Target, a YecA family protein: MSQSINYDLAKDALHKLNTDDTISSAHGLLCGFYCVKQDIHLDEWLNEILVSIDLNNLLEKEARQVLAEIFNNTSEQLGDPTLNFWPVIADDDSPLREQANTLIEWCQGYLVGLGLSSVETSDEEVTEMIKDISEISQLDADLLDTDDNTEDFYEIVEFVRIGVLFIQETLQPSKQDFISPTQLH

Starting minibinder: SEQKEKNKKLIEKIDKELEELLEKIFEEGDEVYKKIDEGKYTKEEEDEALALLKRAYKLIKLAAQAPYAFAKAWAFEQALKAFEKFQDYVKALD

Predicted structure:
């Protein structure tokens, strides 16, 4: 089913391509697109994060294939009824400052993706969550880089994860039906 | 620490409340399907009642899967709001 996206593999693939974006900001951008627009195509995402791809260059062609896998896995994770979605940020064994920087980058990308999709909602909780993600995107990672803040940081990561899933469900309600224990399906 | 123990107790409390909420939504959801089968709702009423039911159910599942105290509490509040909106709509139909 859904598989976790390997941060280092994805970062290395993007590094081979001509871009100013990081993999965390690129993944955030993709998720912002998905919250509003169910049928995006791979090239819509690539055109926003890349200057160019040389398909005659084997390394660039292979890197594009890695990004295509991330694109497909993200679509599956956001549509997965088991709610198995997580932002692509530096791994748990990375320094906390790096994890914080990549979460901040992720949130910045997400907001760009929402803006490019012209999100329009009257839902007050969605509006508040977008504001909260914007505040997280403006944090100074140095404020999070202490041993005492590790649990607080992971609370923030999960809050972002939950918020994205909430926004996704509110704007793009999933097709999965209500199934009670007394119904045969 | 004291904060870690408080968070564990909050998670346990919310999980218990989520189990009770699941029991309620199953009972009330099944009643909505019964009334649909009996022809007691218009098509528009049926569609809205089911949409509200499905949203509340999905938010309950989201809250149940949250492993951290703050995010879980926030998701639980959203689930409660969605369930109350479902209940209010169905009550107004009667």
């Amino acid at each position: 089913m859904s598989q976790s996206i390997n941060y280092d593999l994805a970062k290395d693939a993007l590094h081979k391509l001509n871009t100013d974006d990081t993999i965390s900001s690129a993944h955030g951008l993709l998720c912002g697109f998905y919250c509003v627009k169910q049928d995006i195509h791979l090239d819509e995402w690539l055109n926003e994060i890349l200057v160019s791809i040389d398909l005659n260059n084997l390394l660039e062609k292979e890197a594009r294939q890695v990004l295509a896998e991330i694109f497909n896995n993200t679509s599956e994770q956001l549509g997965d009824p088991t709610l198995n979605f997580w932002p692509v940020i530096a791994d748990d064994d990375s320094p906390l400052r790096e994890q914080a920087n990549t979460l901040i980058e992720w949130c910045q990308g997400y907001l760009v993706g929402l803006g490019l999709s012209s999100v329009e909602t009257s839902d007050e909780e969605v509006t508040e969550m977008i504001k909260d993600i914007s505040e997280i995107s403006q944090l100074d990672a140095d404020l999070l880089d202490t041993d005492d803040n590790t649990e607080d940081f992971y609370e923030i990561v999960e809050f972002v994860r939950i918020g994205v899933l909430f926004i996704q469900e509110t704007l793009q309600p999933s097709k999965q039906d209500f199934i009670s224990p007394t119904q045969l399906h | 620490s004291e904060q870690k123990e408080k968070n564990k107790k909050l998670i346990e409390k919310i999980d218990k409340e989520l189990e009770e909420l699941l029991e309620k939504i199953f009972e009330e959801g099944d009643e909505v399907y019964k009334k649909i089968d009996e022809g007691k709702y218009t098509k528009e009423e049926e569609d809205e009642a089911l949409a509200l039911l499905k949203r509340a159910y999905k938010l309950i599942k989201l809250a149940a899967q949250a492993p951290y105290a703050f995010a879980k509490a926030w998701a639980f509040e959203q689930a409660l709001k969605a369930f109350e909106k479902f209940q209010d709509y169905v009550k107004a139909l009667d």

All structures and binding outcomes here were predicted by computer, not measured.

## Variant 1: A71S

All told, the A71S variant was predicted to bind more strongly than the starting design. In binder helix 3, A71 had rested against target E158. Serine only grazed target E158, F159 and I162, and the backbone of binder A69 and F70 lost its hydrogen bonds to target E155. These contacts did not explain the gain, but the variant became the incumbent.

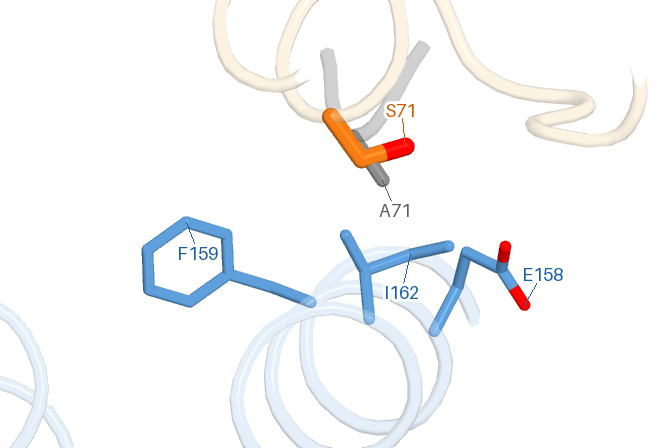
A71S beside target E158, F159 and I162, with the old side chain gray, the new one orange and target residues blue. Each close-up shows one of several predicted models, with close polar atoms joined by dashes; the description keeps to bonds found in a majority of the models.

## Variant 2: F26T

For F26T, binding was expected to be weaker than the incumbent's. The phenylalanine in helix 1 had lain against target F178, S180 and P181, whereas threonine merely brushed target T182. Binder I25 and Y33 also lost contact with target F178, suggesting that the short side chain loosened the surrounding patch. F26 was kept.

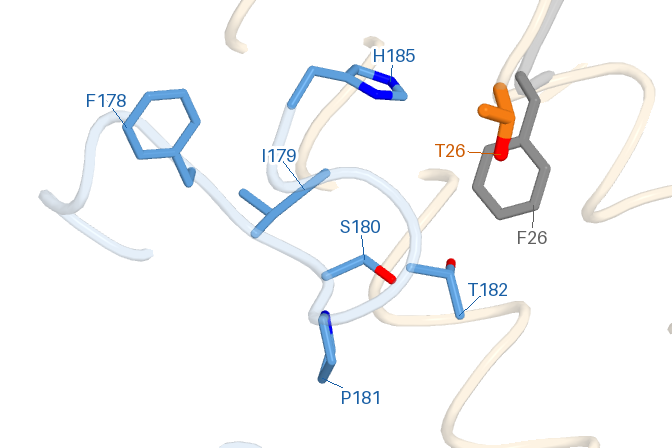
F26T beside target F178, S180, P181 and T182.

## Variant 3: W74I

In the model, W74I seemed to hurt binding severely. From helix 3, tryptophan had covered a hydrophobic surface formed by target M129, F159, I162 and F166. The variant could not be placed reliably, so its contacts were unknown, but isoleucine was probably too small to span that surface. W74 stayed.

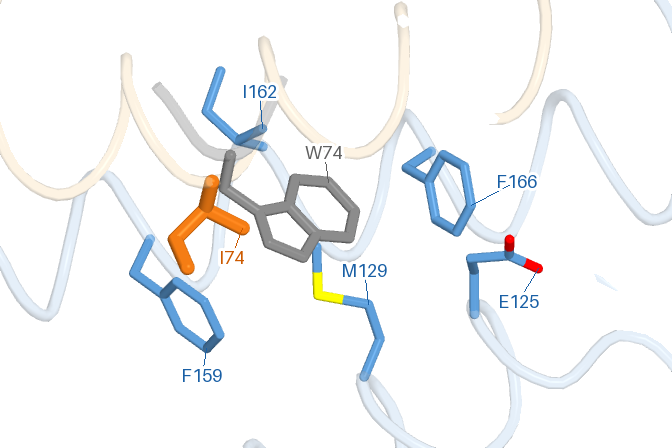
W74I beside target M129, F159, I162 and F166.

## Variant 4: K54D

Overall, the K54D variant was predicted to bind far more strongly, and it became the incumbent. The lysine in helix 2 had only skimmed target loop residues Q176, D177 and F178. Aspartate settled against target Q176 and accepted hydrogen bonds from the backbone of D177 and F178. Binder Y33 and K58 gained hydrogen bonds to the same loop, which a shorter side chain may have allowed to fit more closely.

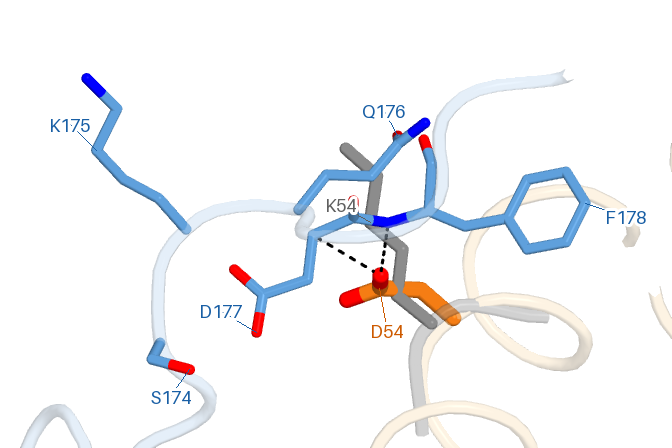
K54D beside target Q176, D177 and F178.

## Variant 5: W74R

With W74R, expected binding fell far below the incumbent's. Arginine still touched target M129 and F159 and added a salt bridge to target D132, but lost target I162 and F166. An ion pair apparently could not replace the broad nonpolar face of tryptophan, and the mutation was dropped.

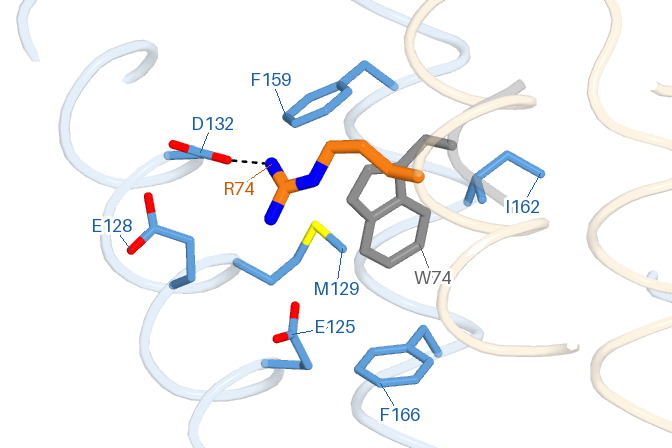
W74R beside target M129, D132, F159, I162 and F166.

## Variant 6: R55Y+P67E

R55Y+P67E appeared to help predicted binding. In helix 2, tyrosine preserved arginine's packing and hydrogen bond with target T170 and also reached target E169. In the following binder loop, proline's packing against target E158 gave way to a backbone hydrogen bond, although E67 brought like charges together. Binder Y68 gained hydrogen bonds to target E151 and E158, as did binder S71 to E158.

Replacing proline frees a backbone amide, which plausibly suited this acidic surface, but neither mutation was tested alone. Both were carried forward.

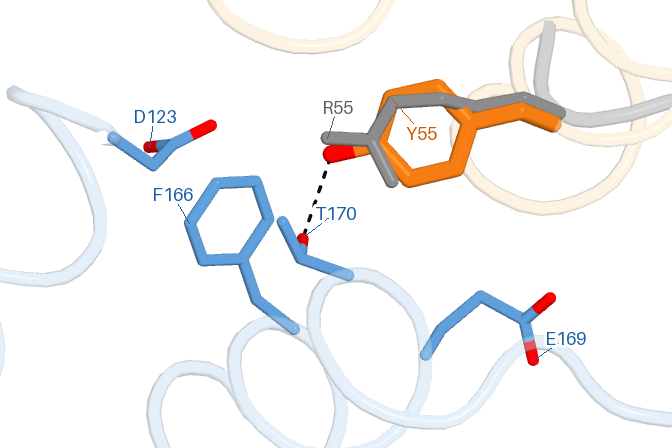
R55Y beside target F166, E169 and T170.

## Variant 7: Q78M

On balance, the Q78M variant was predicted to bind much as the incumbent did. Methionine in helix 3 leaned on target E125 and F166 just as glutamine had, so greater hydrophobicity seemed to add nothing. Q78 remained.

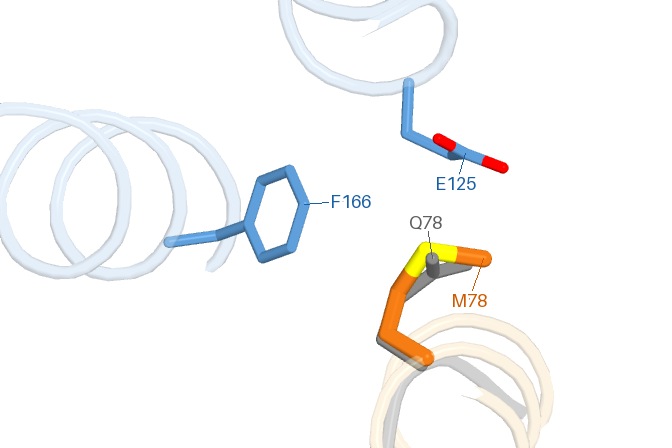
Q78M beside target E125 and F166.

## Variant 8: Y33S+F70W

For Y33S+F70W, expected binding was on par with the incumbent's. In helix 1, tyrosine had hydrogen-bonded to target Q176 and contacted target F178, S180 and Q183. Serine offered only a hydrogen bond to S180, while binder I25 regained target F178. In helix 3, W70 met target F159 as phenylalanine had. The mutations may have been individually neutral or may have offset each other; neither was kept.

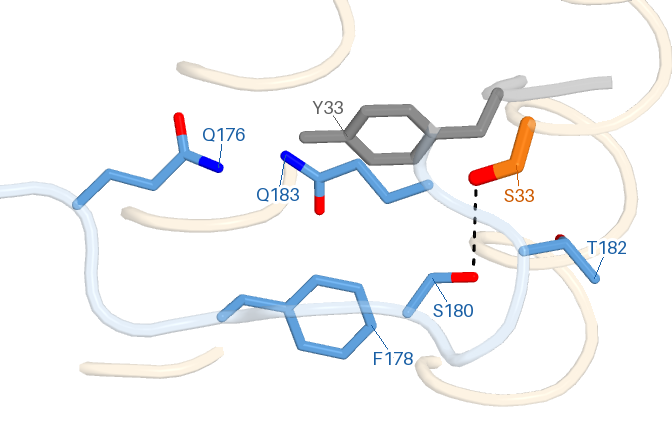
Y33S beside target Q176, F178, S180 and Q183.

## Variant 9: F26W

F26W seemed neutral for modelled binding. Tryptophan retained phenylalanine's contacts with target F178 and P181, reached target S180 and hydrogen-bonded to the backbone of target I179. The site apparently had room for a larger ring, but the added contacts brought no clear benefit, and the incumbent stood.

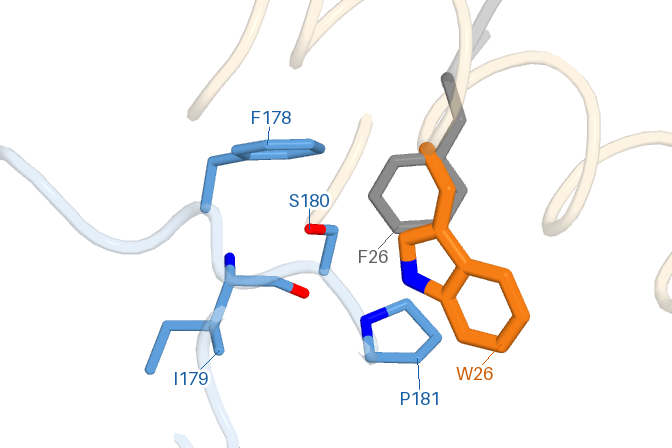
F26W beside target F178, I179, S180 and P181.

## Variant 10: A66H

All told, the A66H variant was predicted to bind far more weakly. Alanine, in the loop between helices 2 and 3, had scarcely touched target E158 and I162. Histidine pressed against both and hydrogen-bonded to E158. Although binder F70 and S71 gained backbone hydrogen bonds to target E155, binder Q65 lost its bond to target R161, and binder E67 its backbone bond to E158. The bulky ring probably displaced the loop, and A66 was retained.

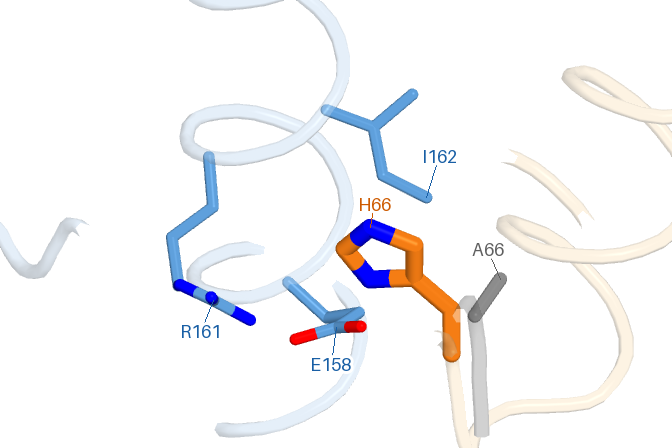
A66H beside target E158, R161 and I162.

## Variant 11: A49V+D54N

For A49V+D54N, binding was expected to match the incumbent's, and neither mutation was adopted. Position 49 in helix 2 made no lasting target contact with either side chain. N54 stayed against target Q176 but lost aspartate's hydrogen bonds to the backbone of target D177 and F178. Unless valine compensated, the earlier gain from K54D may have owed more to removing the long, positive lysine than to those bonds.

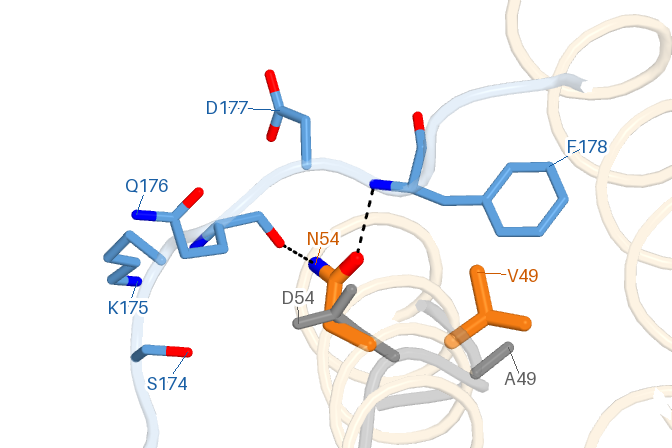
A49V+D54N, shown with target Q176, D177 and F178.

## Variant 12: F26N+K58L

F26N+K58L appeared to hurt computed binding and was set aside. N26 exchanged phenylalanine's contacts with target F178 and P181 for packing and a hydrogen bond at target T182. In helix 2, L58 touched target L83, E169 and F178 but could not supply lysine's salt bridge to E169 or its hydrogen bonds to target S174 and K175. Binder D54 also lost its bonds to the target backbone. Either mutation could have loosened the hold on this target loop.

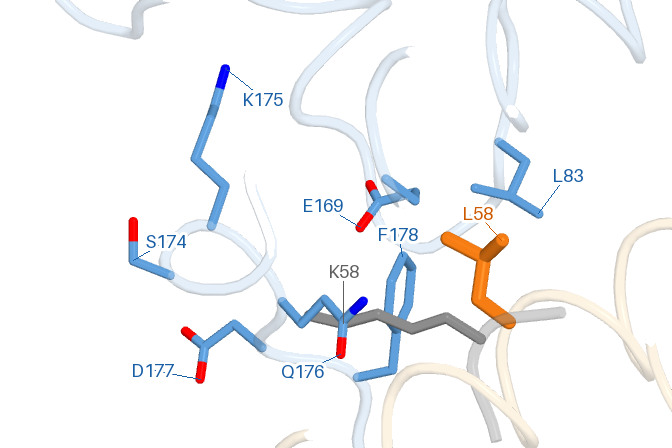
K58L beside target L83, E169, S174, K175 and F178.

## Variant 13: F26E+Q65T

Taken together, F26E+Q65T left predicted binding about the same. Glutamate lost target F178 but still reached target P181. At the end of helix 2, threonine maintained glutamine's hydrogen bond to target R161 and added contact with target L83. An aromatic ring at binder position 26 thus seemed dispensable, at least alongside T65. The incumbent was unchanged.

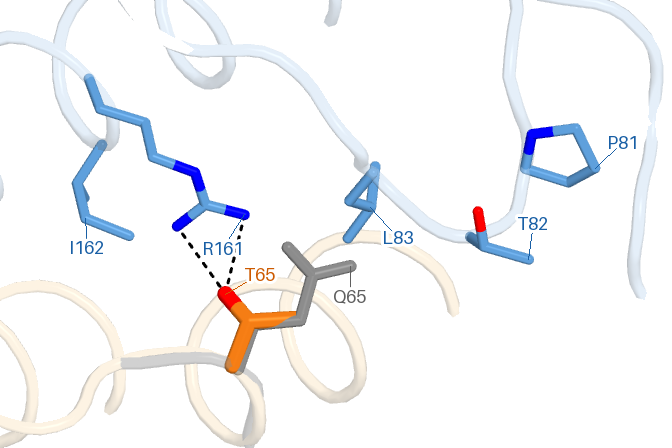
Q65T beside target L83 and R161.

## Variant 14: D30Q

For D30Q, expected binding was level with the incumbent's. The aspartate in helix 1 had hydrogen-bonded to target S180 and T182, whereas glutamine lay against target P181. Those bonds appeared replaceable, but D30 stayed.

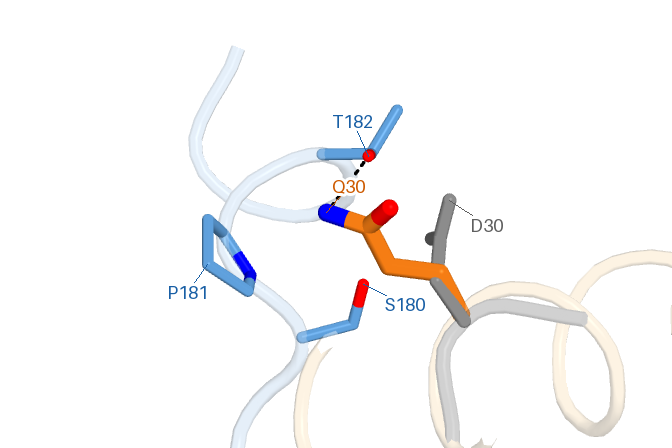
D30Q beside target S180, P181 and T182.

## Variant 15: Q65S+Q78K

Q65S+Q78K looked neutral for predicted binding and was not kept. Serine preserved the hydrogen bond to target R161, and lysine the packing against target E125 and F166. Each apparently did the work of the glutamine it replaced.

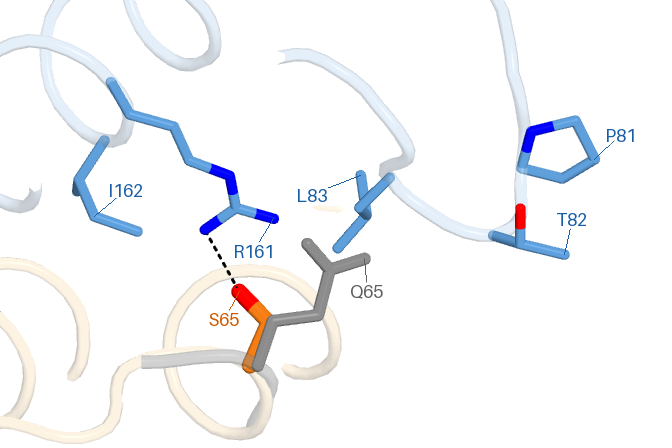
Q65S beside target L83, R161 and I162.

## The final design and the target's preferences

The best design was variant 6, carrying A71S+K54D+R55Y+P67E, and it was predicted to bind far more strongly than the starting minibinder.

Final sequence: SEQKEKNKKLIEKIDKELEELLEKIFEEGDEVYKKIDEGKYTKEEEDEALALLDYAYKLIKLAAQAEYAFSKAWAFEQALKAFEKFQDYVKALD

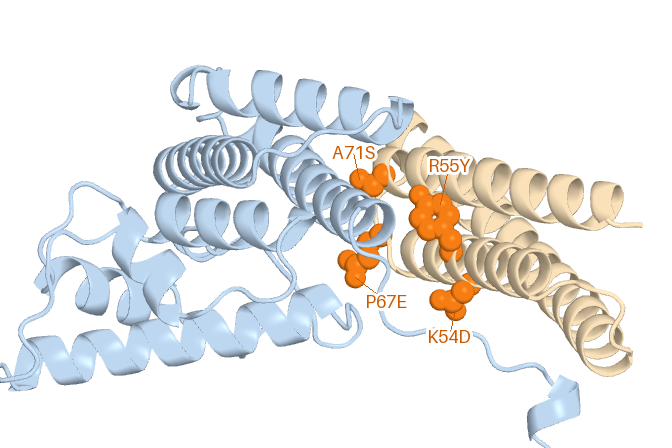
The final complex, with the target pale blue, the binder pale orange and side chains that differ from the start as orange spheres.

The predictions favored tryptophan at binder position 74, spread across target M129, F159, I162 and F166, with binder L59 and L62 as untested partners on that hydrophobic surface. Against the target loop around F178, they favored a short polar residue at position 54, aspartate or probably asparagine, and a side chain at 26 that reached target P181, such as phenylalanine or tryptophan. Lysine at 58 appeared useful, though it was changed only in a pair. Near target E158 and T170, they favored a small A66, serine at 71, and Y55 together with E67.

Binder positions 30, 65 and 78 tolerated the alternatives tried, with every residue at 65 hydrogen-bonding to target R161. The predictions disfavored isoleucine or arginine at 74, histidine at 66, lysine at 54, threonine at 26 and the F26N+K58L pair.